Designing a minibinder against a Streptomyces nitroreductase

The chemical problem at this site was that greasy and charged groups sat side by side. The target offered leucines, methionines and aromatic rings interspersed with arginines, so a binder had to cover nonpolar surface while accommodating positive charges. The starting design was an 81-residue helical minibinder. All structures and binding effects here were computed with a model, and none was measured.

Target sequence: MTAVGNSWLLRHWGPRLLPPLDLLAHRFTRSRWMPSRMLSSTAVLRTTRRDGTPHLTPLIAGQDTSGRFLVMATNFGRRHHPAWSCHLLRDPHAVIDWQGASIPVHAHLLTARQQEEARYRILEVMPVFDEYVRHSGRHVRVFSLTPAADPGGR

Starting binder: GFSDYARRELRRNLRRAERRGNREAVEEYRALLRLVDIVAEVDDDDDDDDDDDDRDFLDFIMLLVMMFMDALARQDDDDDQ

Structure prediction before any mutation:
């Protein structure tokens, strides 16, 4: 089930967003190919707000062979980091909806060294990463999301 | 800021598509520019709340714009050969 945040911004700006998004989606399916890797890399991340309520964020993720996910907190160079990244620093327990499955995960913020070690994977997931960082002028948080052991505790 | 950079690159690519008569690319670049304009309007209005959940969604939209623009530009380079 696809879930997106419900808010006043989406209600007020959603009608303006839909026509250009619909055109691009139609062109992807008919005459121009957007990399299928990018479409298959779309996920919804569920994090916990300060007040305990769920926050749902669509984002791009990459999954490795061990089942771990890589996500990047790009924010257009704004003064503050994306809200979901702040939620993860407070409470690293989250759920990622990935290719039709809801997977409980535990977040780990990569250090600068770990980001450099993961550089190939970062660029594989988000080819425009360096361009984004160069022109936004802001450090981008990168998280590794590790699937939790069986959440049922069986 | 970053929206200005994205808009400048999209306008450059739009002009190239127009000169080449590539009507499909022109429509695609115009759609991307509309998305950037919407995001820029929200950024101009938002000084209040950095935990705004809607802002995370618009960040995702802008990322899609950048990735789509990159893909279109790569096709243009291939066509120049």
């Amino acid at each position: 089930m696809t879930a997106v945040g419900n808010s006043w911004l989406l209600r007020h700006w959603g009608p303006r967003l839909l026509p250009p998004l619909d055109l691009l989606a139609h062109r992807f399916t008919r005459s121009r190919w957007m990399p299928s890797r990018m479409l298959s890399s779309t996920a919804v991340l569920r994090t916990t707000r300060r007040d305990g309520t769920p926050h749902l964020t669509p984002l791009i993720a990459g999954q490795d062979t061990s089942g771990r996910f890589l996500v990047m907190a790009t924010n257009f160079g704004r003064r503050h980091h994306p809200a979901w990244s702040c939620h993860l620093l407070r409470d690293p327990h989250a759920v990622i909806d990935w290719q039709g499955a809801s997977i409980p995960v535990h977040a780990h913020l990569l250090t600068a060294r770990q980001q450099e070690e993961a550089r190939y994977r970062i660029l594989e997931v988000m080819p425009v990463f360096d361009e984004y960082v160069r022109h936004s002028g802001r450090h981008v948080r990168v998280f590794s999301l590790t699937p939790a052991a069986d959440p049922g505790g069986r | 800021g970053f929206s200005d950079y994205a808009r400048r690159e999209l306008r450059r690519n739009l002009r190239r598509a127009e000169r080449r008569g590539n009507r499909e690319a022109v429509e695609e670049y115009r759609a991307l520019l509309r998305l950037v304009d919407i995001v820029a309007e929200v950024d101009d209005d938002d000084d209040d709340d950095d935990d705004d959940d809607d802002r995370d969604f618009l960040d995702f939209i802008m990322l899609l714009v950048m990735m789509f623009m990159d893909a279109l530009a790569r096709q243009d380079d291939d066509d120049d050969q």

A script chose the edits, and each mutant was built on and compared with the baseline, meaning the best design up to that point. Residues belong to the binder unless identified as the target's.

The first mutant was D59Y, in helix 3, where the aspartate formed a salt bridge with target R78. Predicted binding was greatly reduced, and the model could not place the mutant reliably. Tyrosine removed the charge and added a large ring, and either could have been responsible.

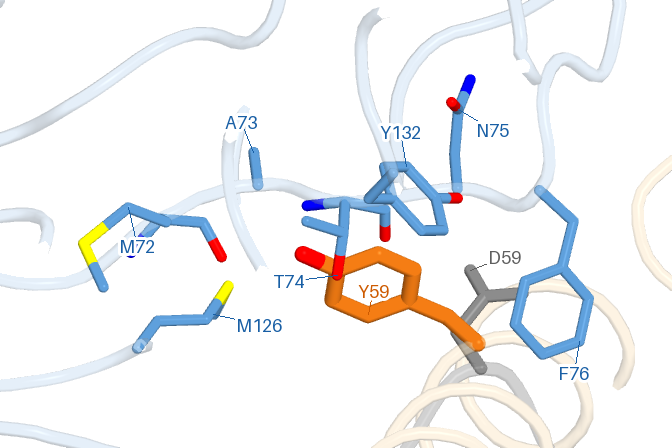
D59Y near target T74, N75 and F76, with the old side chain gray, the new one orange and target residues blue. Each close-up shows one of several predicted models, with close polar atoms joined by dashes; some don't hold up in repeat predictions, and the text doesn't count them.

M67A shortened a helix 3 methionine that only grazed target M38, I60, V125, P127 and V128. The result was a large reduction in predicted binding, with no dependable bound structure. Light as its contacts were, methionine may have filled a nonpolar space that alanine left empty.

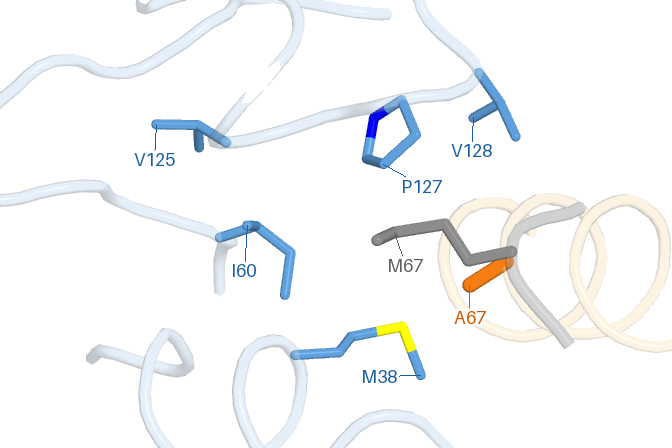
M67A among target M38, I60, V125, P127 and V128.

Next came E27W/E41Y/L58I. In helix 2, E27 paired with target R27, while E41 paired with target R16 and lay against target W13. In helix 3, L58 brushed target F76. Predicted binding was sharply reduced, and the placement became uncertain. Giving up salt bridges was a plausible cause, but the edits could not be separated.

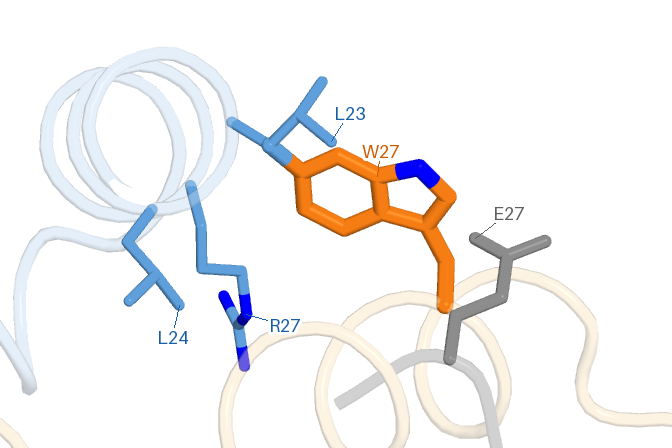
E27W beside target L23, L24 and R27.

I38E put an acid in helix 2, where isoleucine had rested against target R16 and L17. This improved predicted binding. Glutamate kept those contacts and added a salt bridge to target R16, probably because its methylenes could lie along the surface while its carboxylate met the arginine. S3 and D43 also reached target F76, and L35 reached target L17, although D59 lost its bridge to target R78. The mutant became the baseline.

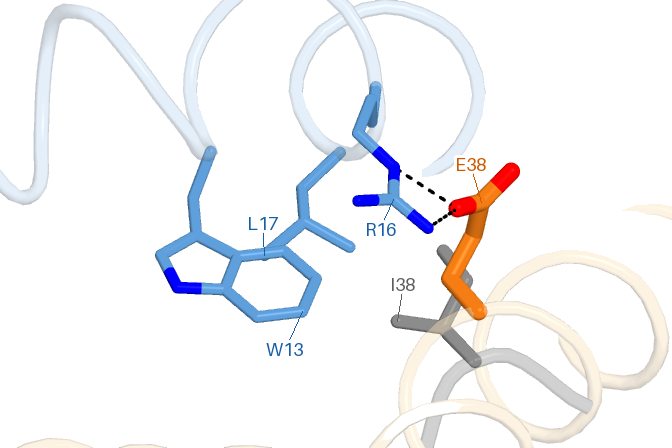
I38E beside target W13, R16 and L17.

D54R reversed a charge in helix 3, at an aspartate that by then leaned on target W8. Predicted binding was improved, and the edit was carried forward. The arginine itself hardly met target W8, though neighboring R55 gained contact with target R78 and some contacts elsewhere were lost. These changes did not explain the gain well. One possibility is that arginine eased repulsion after the binder's long run of aspartates.

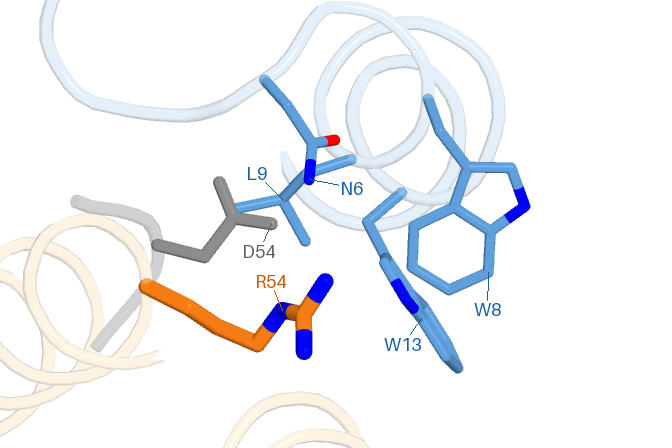
D54R near target N6, W8, L9 and W13.

In F2V/L35F/L72M, the original F2 of helix 1 lay against target Y132 and H135, L35 of helix 2 met target L17 and L21, and L72 of helix 3 had no consistent partner. Predicted binding was heavily reduced, and no trustworthy complex emerged. Valine may have been too short or phenylalanine too bulky, but neither was tested alone.

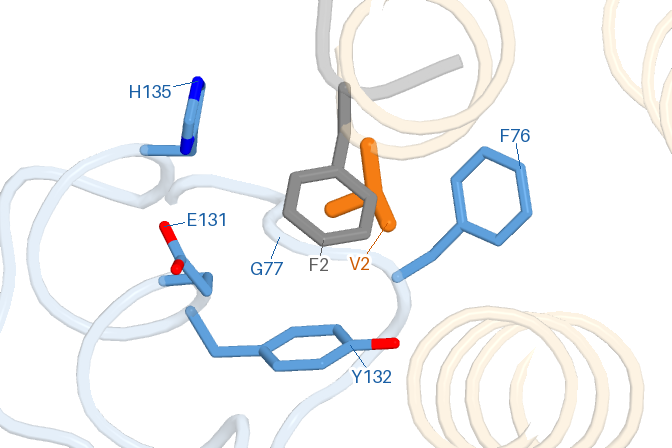
F2V near target F76, E131, Y132 and H135.

L72V changed only that helix 3 leucine, which made no lasting contact with the target. The model gave greatly reduced predicted binding and could not settle on a placement. Interface contacts offered no explanation. Leucine may have supported the binder's own fold, and valine is less suited to a helix.

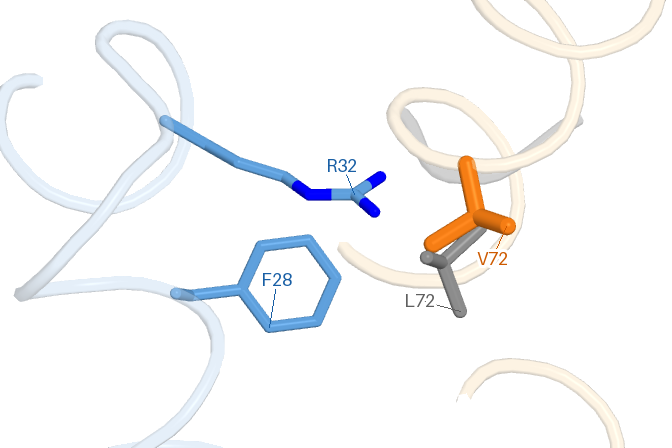
L72V with target F28 and R32.

D43L replaced a helix 2 aspartate that was salt-bridged to target R78. Predicted binding was reduced by a wide margin. Leucine lay against target F76, but the bridge was gone, R55 left target R78, and F68 left target L24 and M38. New bridges from E24 to target R32 and from E28 to target R27 did not compensate. The arginine at this spot probably needed an acidic partner.

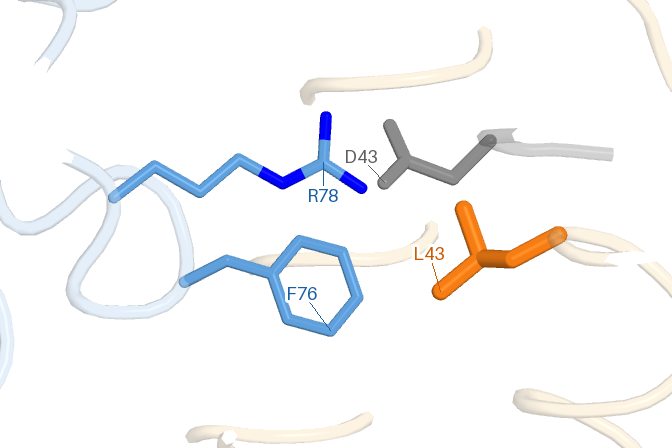
D43L beside target F76 and R78.

L32M exchanged one nonpolar side chain for another in helix 2, where leucine sat against target L24. A large reduction in predicted binding followed. Methionine only skimmed that residue, and Y5 lost contact with target E131. Leucine's branched shape may have fitted better than a flexible chain, though the contact changes were small for such an effect.

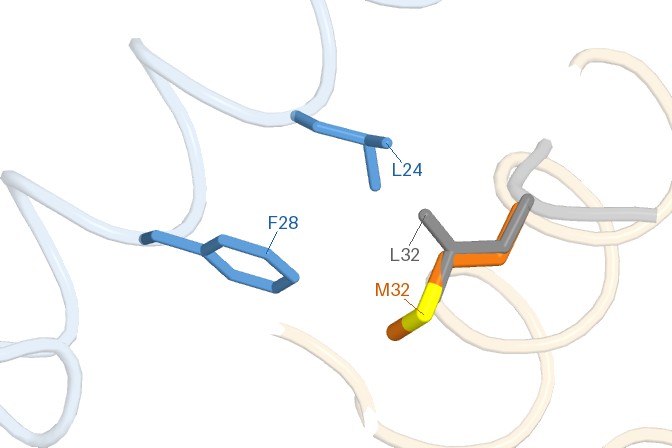
L32M near target L24 and F28.

D53Q neutralized a helix 3 aspartate that made a salt bridge with target R49 and a hydrogen bond with target H55. Predicted binding was plainly reduced. Glutamine hydrogen-bonded to target R49 and the backbone of target L56, and still touched target H55. Nearby, D56 traded its hydrogen bond with target T57 for bonds to the backbone of target A83 and W84. Neutral hydrogen bonds apparently did not make up for the charge pair.

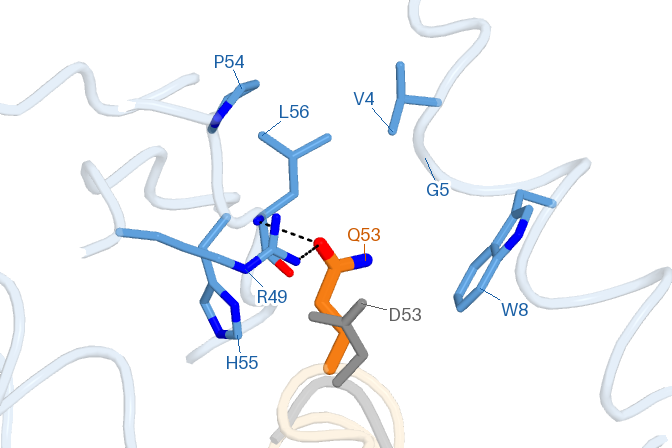
D53Q near target R49, H55 and L56.

F60L altered the helix 3 ring that nestled against target T42, P58, L59 and I60. With it, predicted binding was drastically reduced and the binder's position became unreliable. Leucine kept the hydrophobic character but probably covered too little of this patch.

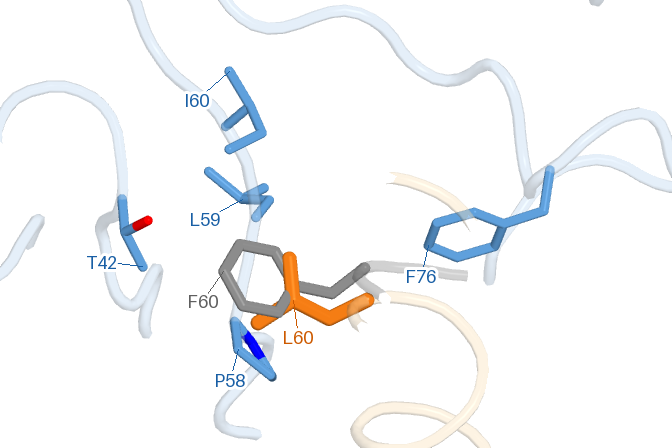
F60L among target T42, P58, L59 and I60.

F60I put a differently branched side chain in place of the same ring, over the same target residues. Predicted binding was again greatly reduced, with no convincing placement. Together these mutants suggested that the patch needed phenylalanine's size or flat face.

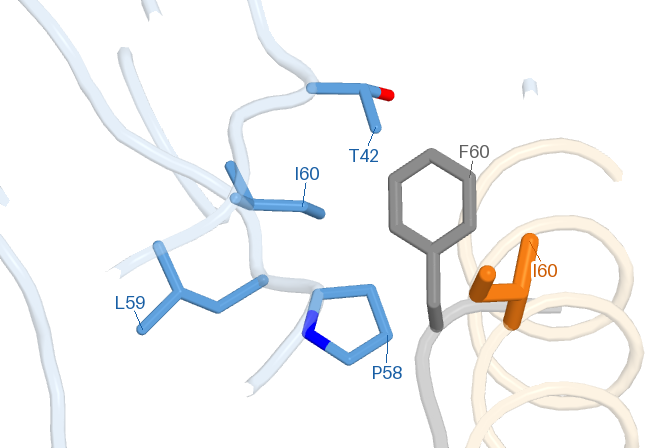
F60I among target T42, P58, L59 and I60.

E27H/E38F/L72S replaced the helix 2 glutamates paired with target R27 and R16, respectively, along with the helix 3 leucine that had no regular partner. Predicted binding was severely reduced, and the model found no secure arrangement. The lost charges may have mattered, but L72V had shown that an edit at position 72 could have such an effect alone.

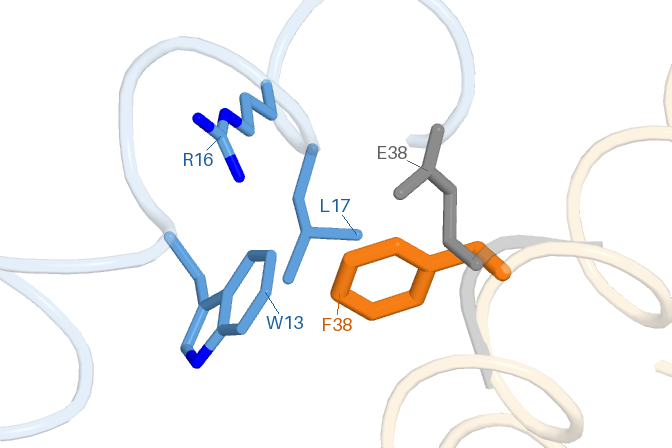
E38F beside target W13, R16 and L17.

E27Q/E28K/L35D lay entirely in helix 2. E27 was bridged to target R27, E28 touched that same arginine, and L35 contacted target L17 and L21. Here predicted binding was much reduced, and the docking was uncertain. The edits removed an acid, put a positive charge near an arginine and set a carboxylate against leucines, any of which could have been costly.

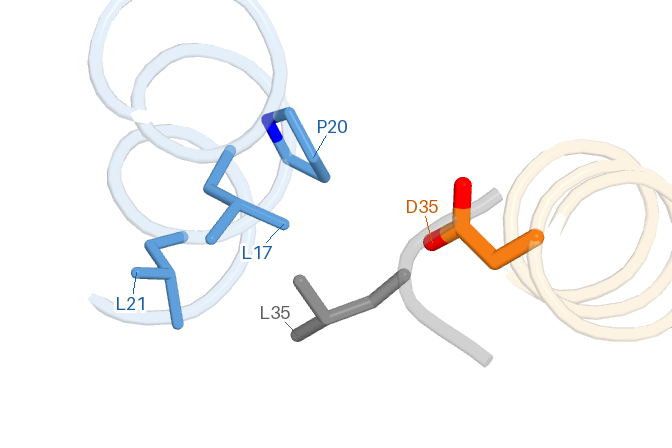
L35D near target L17, P20 and L21.

F2M/D53E/F68Q spanned helices 1 and 3. F2 had contacted target Y132 and H135, D53 had paired with target R49 and hydrogen-bonded to target H55, and F68 had rested on target L24, F28 and M38. The combination improved predicted binding and became the baseline. M2 kept the old contacts and added target F76. E53 retained the salt bridge while lying against target W13 and H55, and Q68 lay against target W33 and P35. L64 also reached target F28, and M66 reached target E131. Extra reach with the charge preserved at position 53 may have helped, but no single edit could be credited.

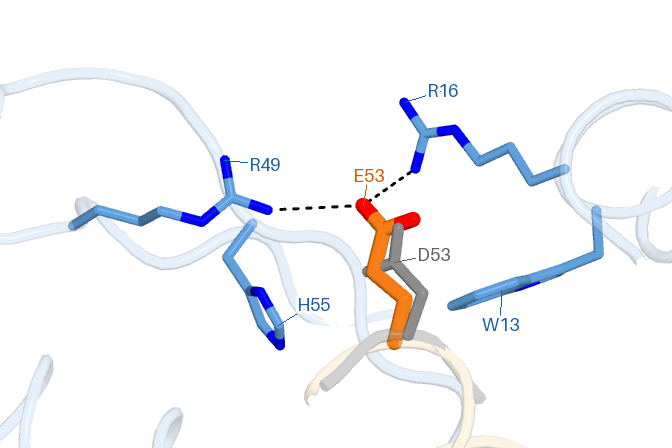
D53E near target W13, R16, R49 and H55.

I61K introduced a charge in helix 3, where isoleucine touched target L24 and F28. Predicted binding was essentially unchanged, so the baseline stayed. Lysine found no stable partner, and L64 lost contact with target F28. The position may have been exposed enough for the charge to remain in water.

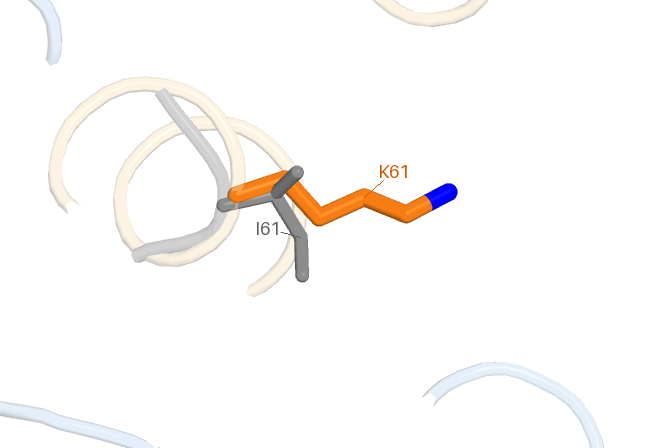
The I61K edit in the binder.

L64A trimmed a helix 3 leucine that contacted target F28, M34, M38 and I60. It left predicted binding about unchanged and was not adopted. Alanine touched target F28, W33 and M38, while F60 gained contact with target M38. The surfaces may have settled closer together and offset the lost bulk.

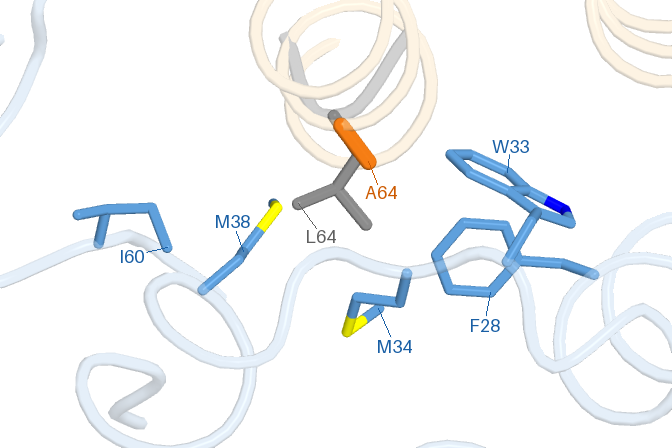
L64A among target F28, W33, M34, M38 and I60.

M66Y placed a ring in helix 3, where methionine lay against target V128, E131 and Y132. Predicted binding was clearly reduced. Tyrosine exchanged those partners for target F76. V39 lost contact with target F76, and D59 gave up its hydrogen bond to target T74 while regaining a bridge to target R78. The rigid ring probably did not fit the methionine's space and disturbed its neighbors.

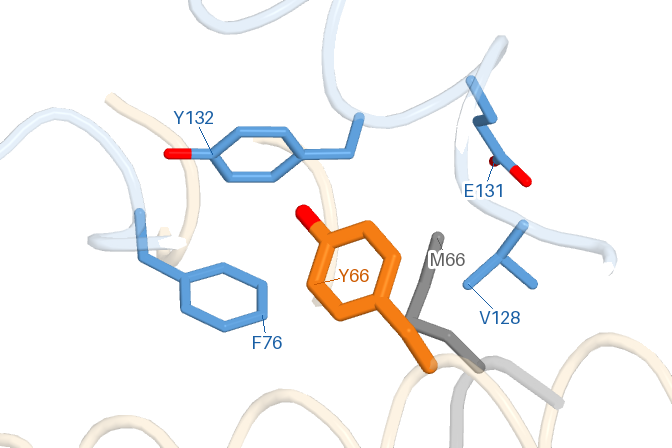
M66Y near target F76, V128, E131 and Y132.

The best design overall was the F2M/D53E/F68Q mutant, which also carried I38E and D54R. Its predicted binding was greatly improved over the start, and its interface was modelled with confidence. Some helix 2 partners had shifted along the way: E38 now paired with target R27, and L32 and L35 touched target W33.

Final binder: GMSDYARRELRRNLRRAERRGNREAVEEYRALLRLVDEVAEVDDDDDDDDDDERRDFLDFIMLLVMMQMDALARQDDDDDQ

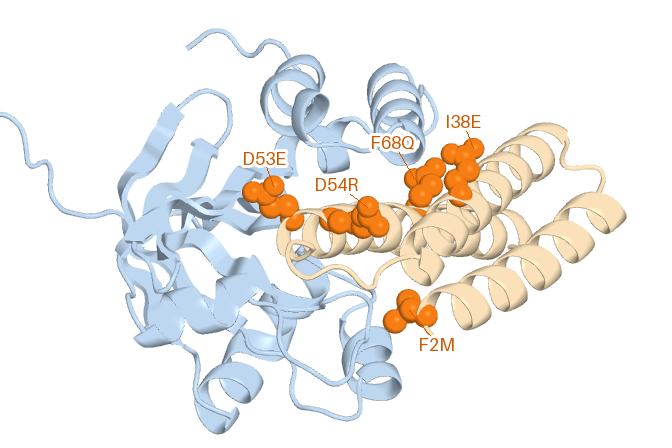
The whole final complex, with the target pale blue, the binder pale orange and side chains that differ from the start as orange spheres.

For this target, the predictions favored a well-fitted nonpolar face on helix 3, with acids placed at the target's arginines. That face needed phenylalanine at position 60, over target T42 and P58 to I60, and methionines at 66 and 67, against target V128, E131 and Y132 and against target I60, respectively. Leucine was preferred at 32 and 72, the latter for unclear reasons. Acids were favored at 38 for target R16 or R27, at 43 for target R78 and at 53 for target R49. Aspartate at 59 ended up hydrogen-bonded to the target's T74 to F76 loop, and arginine was preferred to aspartate at 54. M2 and Q68 were supported only as part of a combination, while positions 61 and 64 tolerated lysine and alanine, respectively.

The predictions argued against shrinking F60 or M67, putting tyrosine at 59 or 66, and neutralizing the acids at 43 or 53. Even conservative swaps such as L32M and L72V carried a large predicted cost, so shape appeared to matter along with hydrophobicity.